Nanobody variants against a Sinorhizobium hemerythrin-like domain-containing protein

Target, a hemerythrin-like domain-containing protein from Sinorhizobium: MTRQQRAVVWAKPAKEVARRLHPHFVREEEFALPPLSLLGALATGKLAPGMTDVLALTDRLEAELSGMLGEHKEIVAALGDLVAAVKAENMPKYTVFAQKLVLHARTEEEVLYPAAILVGHYVKRVLGR

Starting nanobody: QVQLQESGGGLVQAGGSLTLSCAVSGLNFSIYVMGWFRQAPGKEREFVAAIGTVIGRTYYTDSVKGRFTISRDNAKNTVFLQMNSLKPEDTAVYYCAARLAGPSDRIRYPDSYKYWGQGTQVTVSS

The two are predicted to dock like this:
Amino acid sequence: MTRQQRAVVWAKPAKEVARRLHPHFVREEEFALPPLSLLGALATGKLAPGMTDVLALTDRLEAELSGMLGEHKEIVAALGDLVAAVKAENMPKYTVFAQKLVLHARTEEEVLYPAAILVGHYVKRVLGR
Amino acid sequence: QVQLQESGGGLVQAGGSLTLSCAVSGLNFSIYVMGWFRQAPGKEREFVAAIGTVIGRTYYTDSVKGRFTISRDNAKNTVFLQMNSLKPEDTAVYYCAARLAGPSDRIRYPDSYKYWGQGTQVTVSS
């Protein structure tokens, strides 16, 4: 298989990963990740005006959580297809990239999304919302 | 109280550069999308640029792409607009604006922004 033929073989799975990642990153920017910016202040007991504004974002994250997790499953599956396509060509840097993205998705599911949701619950409790 | 204070406007020759700054107080700056709008005399306020929150995605109107750069410094609660290769048609009052993070489909519309600065004049002479 020539170098050009090998590039064609994995280009389709790479495009599918990109196609799924872009709208997922948009949703993360819109509501899922911004609440995490409050963690430092809340952890030290510092309350600031307007923290209740975060509830619009954390309520949305709670409502969309199953959809976000479903998107992760689809992205992980697409990354598996990419790894399978490049493994036959012994391109370990692409496998490492995919493993890092899978770990990132797992970290979001296990740590970052729950932390963002807790920010919302804590703000509701201490600021009466 | 929420306050958005623009600075850095002035008179500059065509081809020149200016950096606008907008200092923000009274908000949890890091959860707000920041935008720049401009209004020339006798014209409607138009979108110039916006920058998202955590990821910092940037949005530009077509006429400024490649010439203007929006950035933010969350530690300083400040958003910037670097304006290069200025043209006389860039002459306007420039407004800083803030909206809560949320659906990005209305990011270019002034009515989606809750907080506004008083504006700073930029005049580009030929």

The site was mostly helical, with the target's acidic E29, E30 and D53 bordering its nonpolar L33, P34, L38, M51, V54 and L57. The binder's CDR1 lay across target P34, S37 and D53, CDR2 met target E29 and L33, and CDR3 reached target E30 and L57. Residues are numbered sequentially along each chain, without an antibody numbering scheme.

All structures and binding effects came from computer modelling, with nothing measured. Each variant was made from, and compared with, the working design, meaning the best one up to that point.

Variant 1 replaced G with S at position 102 in CDR3, where the glycine had made a backbone-to-backbone hydrogen bond with target E30. The ranking hardly moved, and the starting nanobody remained the working design. The serine rested against target E30 and hydrogen-bonded to target R60, while binder A101 shifted from target L57 to E30. The new contacts may simply have offset the lost ones.

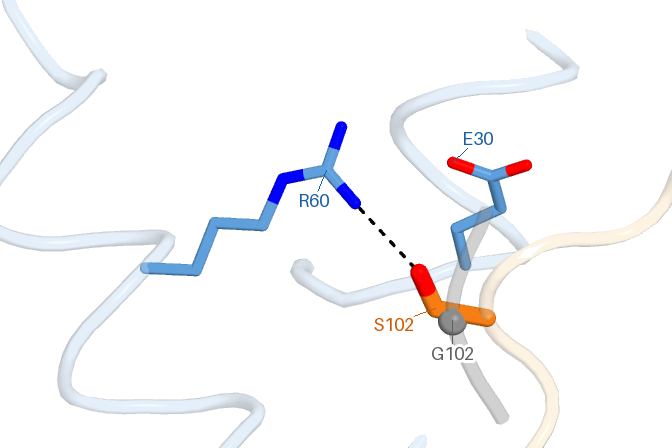
G to S at position 102 beside target E30 and R60, with the old side chain in gray, the new one in orange and target residues in blue. Only one of the repeated predictions is pictured each time, with dashes for its possible hydrogen bonds; the text counts only contacts that most of the models share.

Variant 2 made two CDR2 replacements, G to S at position 52 and V to L at position 54. The glycine had grazed target E29, and the valine had lain against target L33 and P34. The pair gave a predicted gain and became the working design. Binder S52 found no steady partner, and L54 kept the valine's contacts. Binder R57 gained a salt bridge to target E29 and binder Y32 a hydrogen bond to the target G50 backbone, though binder I55 lost its backbone bond to E29. Leucine may have filled the nonpolar patch better, but neither replacement was tested alone.

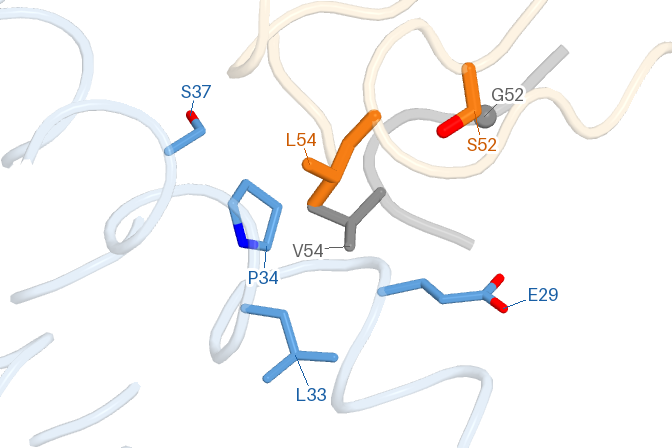
V to L at position 54 and G to S at position 52, with target E29, L33, P34 and S37.

Variant 3 changed S to R at position 52, where the serine had lacked a steady target contact. It ranked higher and was carried forward. The arginine only brushed target E29 and E30, so direct contacts explained little. A positive charge near two carboxylates plausibly helped through longer-range attraction.

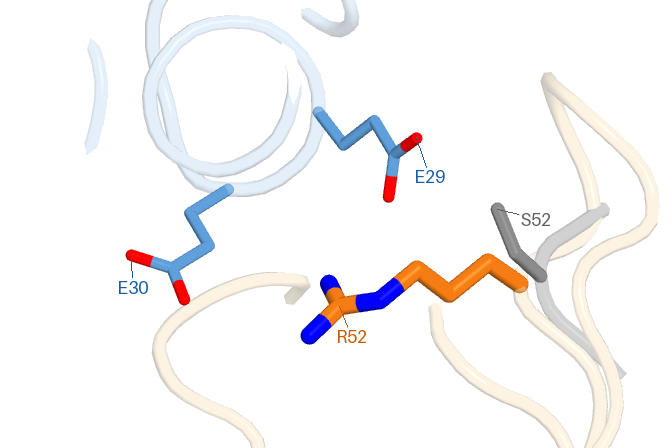
S to R at position 52, with target E29 and E30.

Variant 4 changed G to K at position 102, the glycine bonded to the backbone of target E30. The modelled interaction became much weaker, and glycine stayed. The lysine scarcely reached E30, and the backbone bond was gone. Its charge may have been unwelcome near target R60, despite the acidic residue next to it.

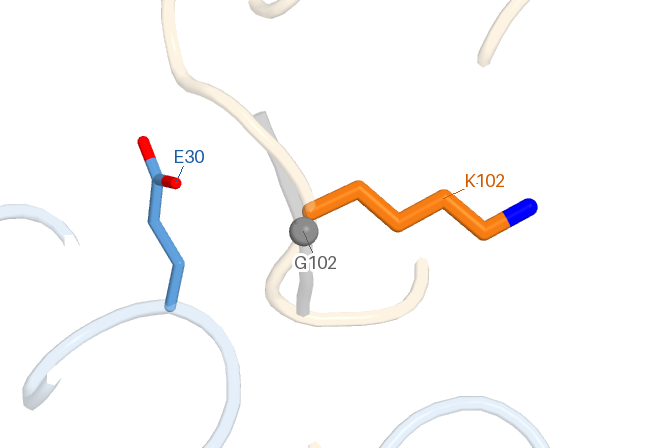
G to K at position 102, with target E30.

Variant 5 combined Y to R at position 32 in CDR1 with R to L at position 52. The tyrosine had leaned on target D53 and hydrogen-bonded to both it and the target G50 backbone, while the arginine had skirted target E29 and E30. A large predicted loss followed, and neither was kept. Binder R32 formed a salt bridge with D53 but lacked the G50 bond, and binder L52 lay against E29. The new salt bridge apparently could not cover what was lost at one or both positions.

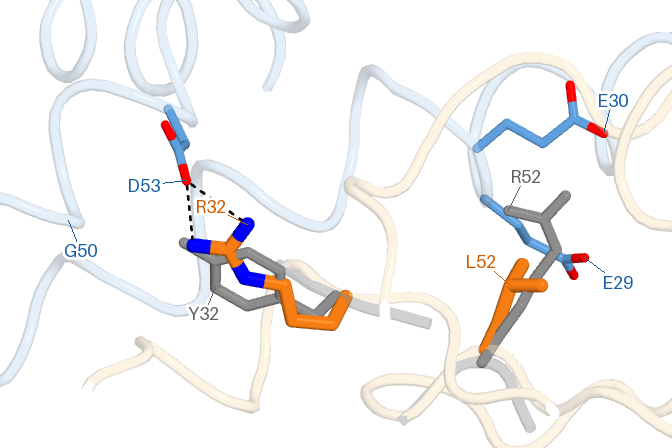
Y to R at position 32 and R to L at position 52, with target E29, E30, G50 and D53.

Variant 6 tried G to Y at position 102, again replacing the backbone partner of target E30. It came out about level with the working design and was not adopted. The ring lay against target E30, F31 and R60, with a hydrogen bond to R60, while binder L100 lost target L57. The position evidently had room for bulk, and the R60 bond may have compensated for losses, as with serine.

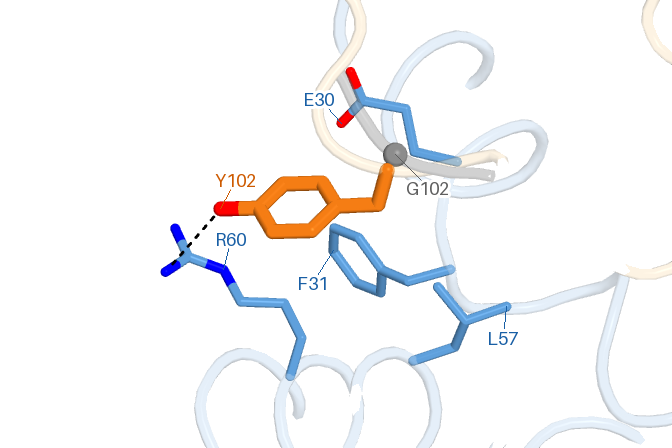
G to Y at position 102, with target E30, F31, L57 and R60.

Variant 7 changed R to G at position 52, removing the side chain that had lightly touched target E29 and E30. It underperformed by a wide margin in silico, so arginine was retained. The glycine grazed E29, and contacts were lost in all three loops, including that of binder L54 with target P34. The arginine seemed to matter more than its sparse contacts suggested, perhaps through charge or by steadying the pose.

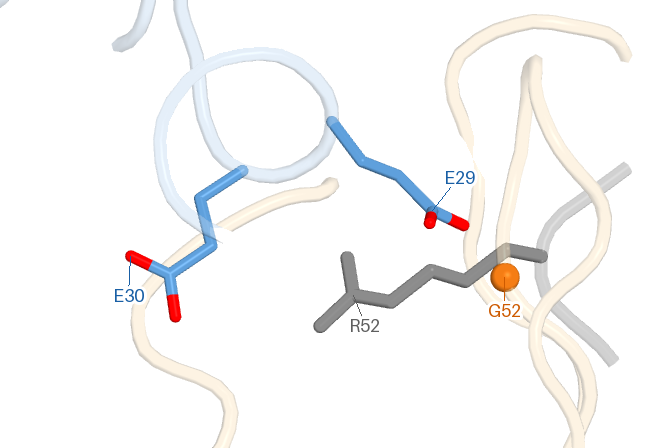
R to G at position 52, with target E29 and E30.

Variant 8 paired I to W at position 31 with R to N at position 52. The isoleucine had nestled among target P34, L38, D53 and V54, and the arginine had sat at the edge of target E29 and E30. The variant ranked far lower and was dropped. The model could not place it reliably, leaving no contacts to interpret. Tryptophan may have been too large, although losing the arginine could have been enough.

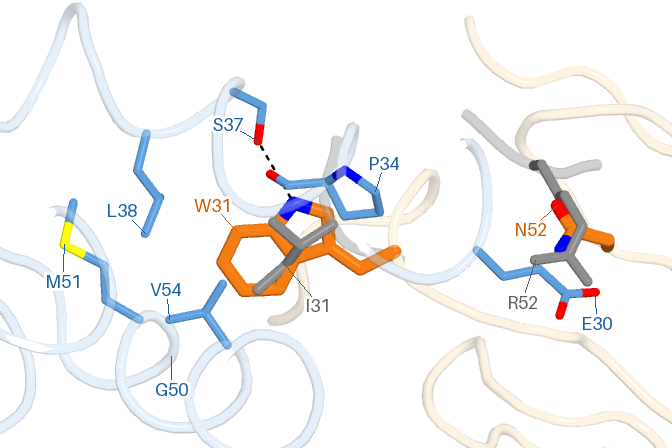
I to W at position 31 and R to N at position 52, with target residues including E30, P34, L38 and V54.

Variant 9 carried Y to R at position 32 and P to Y at position 103. The original tyrosine had bonded to target G50 and D53, and the proline had rested on target E30. The result was far inferior by the score and was set aside. No dependable binding arrangement emerged. Loss of the hydrogen bonds, of proline's restraint on CDR3, or of both could have been responsible.

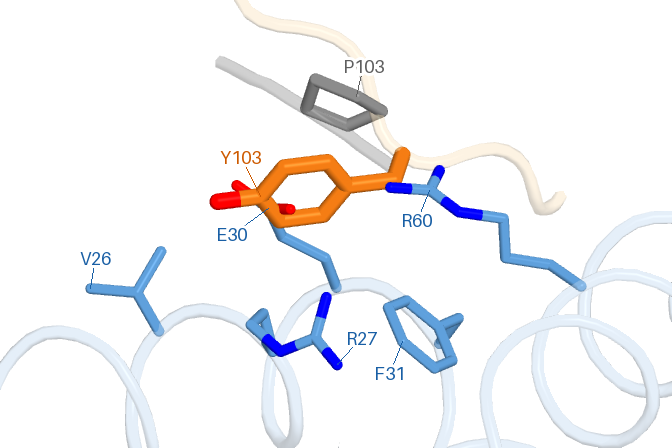
P to Y at position 103, overlaid on the earlier design's pose, with target V26, R27, E30, F31 and R60.

Variant 10 replaced A with F at position 101, whose methyl group had touched target L57. This brought a large predicted loss, and alanine stayed. The phenylalanine lay on target P34 instead, while binder L54 lost target L33 and binder P103 lost target E30. The ring probably did not fit the alanine's space and disturbed the neighboring loops.

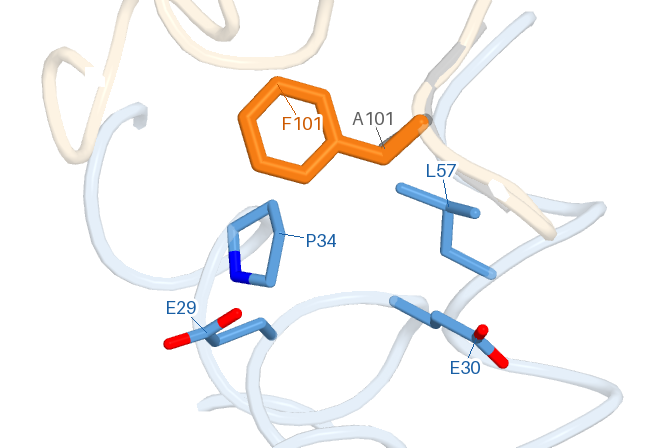
A to F at position 101, with target E29, E30, P34 and L57.

Variant 11 joined I to M at position 55 with G to A at position 102. The isoleucine had pressed against target E29, and the glycine had bonded to the target E30 backbone. It ranked lower and was not kept. Methionine made only faint contact with E29, and alanine touched E30 without the backbone bond. Either the looser packing or the missing bond might account for the decline.

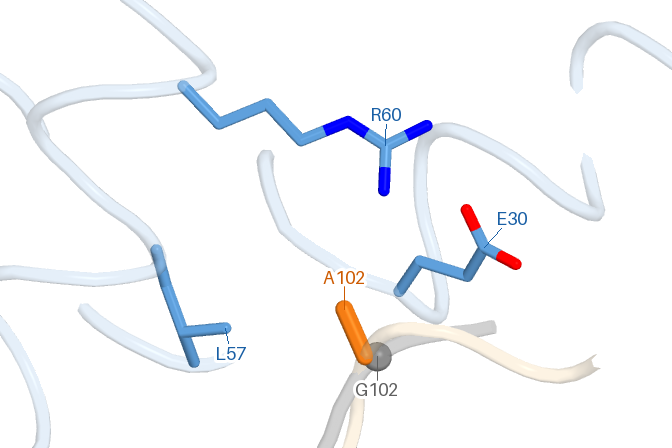
G to A at position 102, with target E30, L57 and R60.

Variant 12 changed G to R at position 26 and R to M at position 57. The glycine had skimmed target A48 and G50, and the original arginine had lain against target E29 in a salt bridge. The modelled interaction weakened sharply, and both were discarded. Binder R26 had no lasting target contact, and M57 hardly reached target E29. The lost salt bridge was the likelier cause, though it was not isolated.

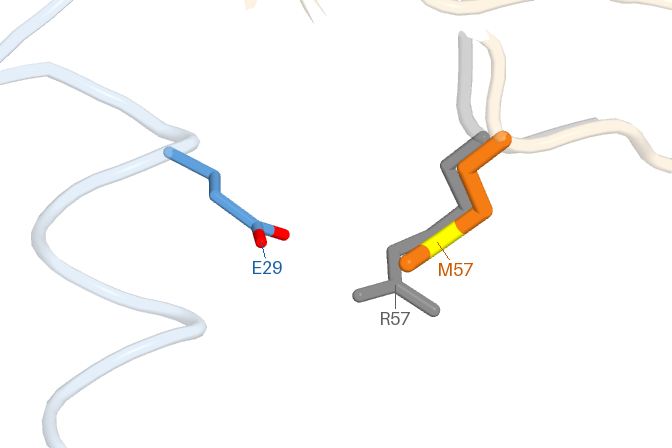
R to M at position 57, with target E29.

Variant 13 changed only G to K at position 26, on the fringe of target A48 and G50. Predicted binding was essentially unchanged, and the working design stood. The lysine made no steady contact with the target. This tolerance of a long, positive side chain added to the suspicion that position 57 had driven the previous result.

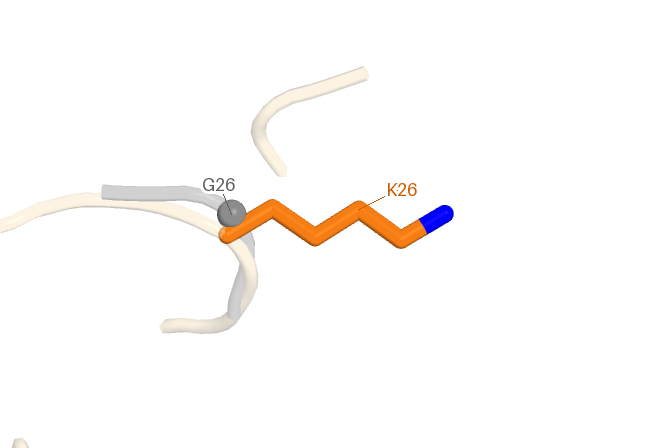
G to K at position 26, with no target residue near enough to be drawn.

Variant 14 combined L to Y at position 100 with G to D at position 102. The leucine had lain against target D53 and L57, and the glycine had held its backbone bond to target E30. The pair greatly underperformed in silico and was dropped. Its position on the target was too uncertain to read contacts from. Aspartate might have been repelled by E30, or tyrosine might have crowded the leucine's site.

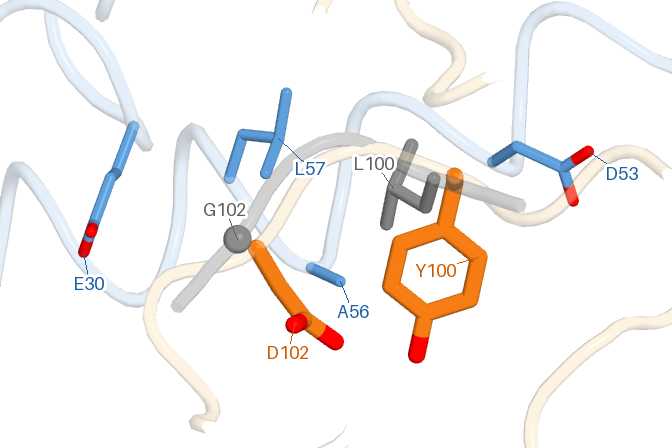
L to Y at position 100 and G to D at position 102, with target E30, D53, A56 and L57.

Variant 15 paired Y to R at position 32 with P to Q at position 103, replacing the tyrosine bonded to target G50 and D53 and the proline on target E30. It ranked far below the working design and was not adopted. Again the model found no reliable placement. Every variant with binder R32 had fared badly, which pointed toward a need for tyrosine, but each had also carried a second replacement.

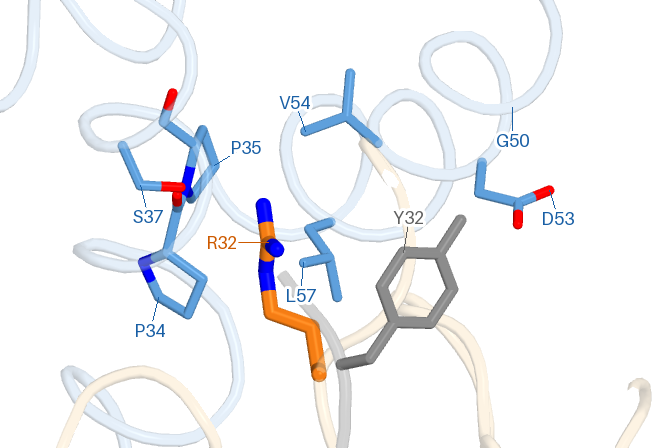
Y to R at position 32, overlaid on the earlier design's pose, with target residues including P34, G50, D53 and V54.

Variant 16 changed S to N at position 30 and G to V at position 102. The serine had lightly touched target P34 and S37, and the glycine had bonded to the target E30 backbone. It was much inferior by the score, and neither replacement was kept. Asparagine rested on target S37, while valine met target E30 and F31 without bonding to that backbone or to target R60. A branched residue may have strained CDR3, though the asparagine's share was unknown.

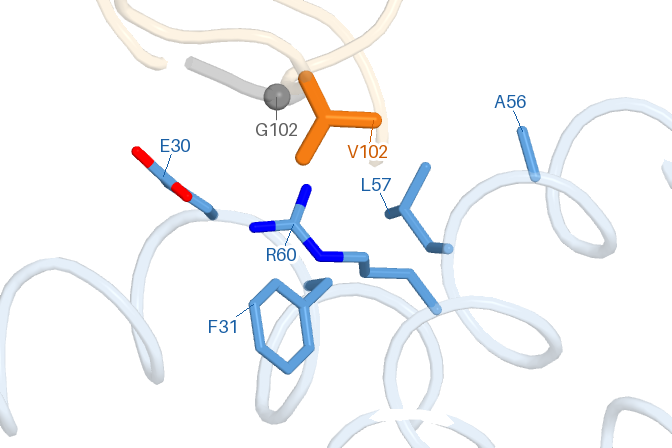
G to V at position 102, with target E30, F31, A56, L57 and R60.

Variant 17 combined N to I at position 28 with A to S at position 101. The asparagine had touched target L38, and the alanine target L57. It outperformed the working design in silico and took its place. Binder I28 settled against target G50 and M51, and binder S101 kept L57 while hydrogen-bonding to the target E30 backbone. Binder S30 bonded to target S37 and binder R52 closed onto target E30, although binder G102 and P103 lost their contacts with it. Added nonpolar packing, the small hydrogen-bond donor, or both may have helped.

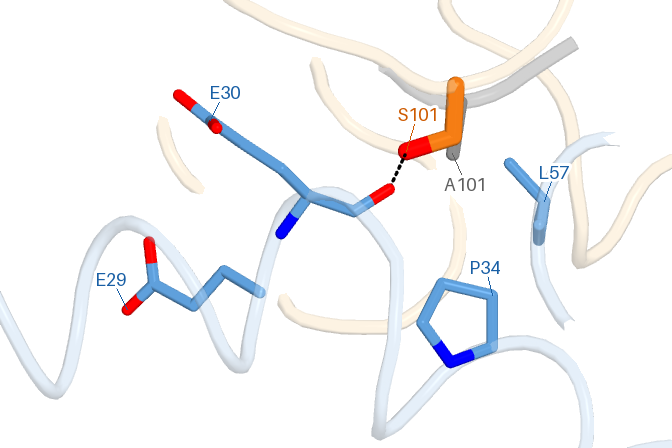
A to S at position 101, with target E29, E30, P34 and L57.

Variant 17 was the best design overall, ranking far above the start with a confidently predicted interface. It carried N to I at position 28, G to R at position 52, V to L at position 54 and A to S at position 101.

Final nanobody: QVQLQESGGGLVQAGGSLTLSCAVSGLIFSIYVMGWFRQAPGKEREFVAAIRTLIGRTYYTDSVKGRFTISRDNAKNTVFLQMNSLKPEDTAVYYCAARLSGPSDRIRYPDSYKYWGQGTQVTVSS

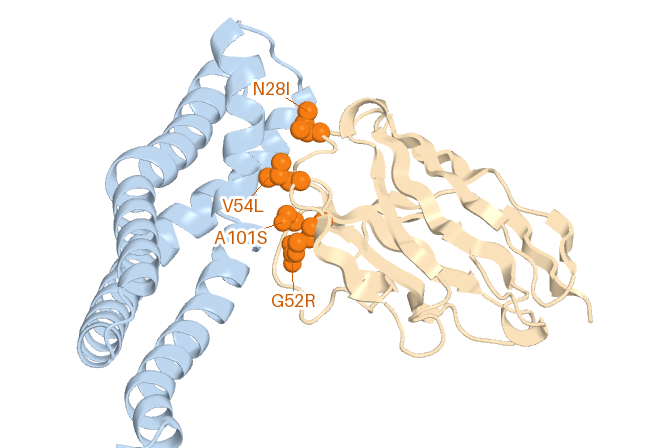
The final complex, with the target in pale blue, the binder in pale orange and side chains that differ from the start as orange spheres.

The predictions favored positive charge facing target E29 and E30, supplied by binder R52 and R57, with the direct evidence strongest for R52. They favored aliphatic side chains for packing: binder I28 at target M51, binder I31 and L54 around target P34, binder I55 against target E29, and binder L100 at target L57. Hydroxyl groups completed the interface, with binder S30, Y32 and S101 bonding to target S37, D53 and the E30 backbone, respectively. Most of these preferences rested on paired replacements and were correspondingly less certain.

The predictions argued against removing binder R52, placing a large ring at position 101 or putting lysine at position 102, and more tentatively against replacing binder Y32 or R57. At position 102, glycine was matched only by serine and tyrosine, both of which hydrogen-bonded to target R60. Extra positive charge at the peripheral position 26 brought no predicted benefit, so charge appeared useful only where it was well placed against the target's acidic patch.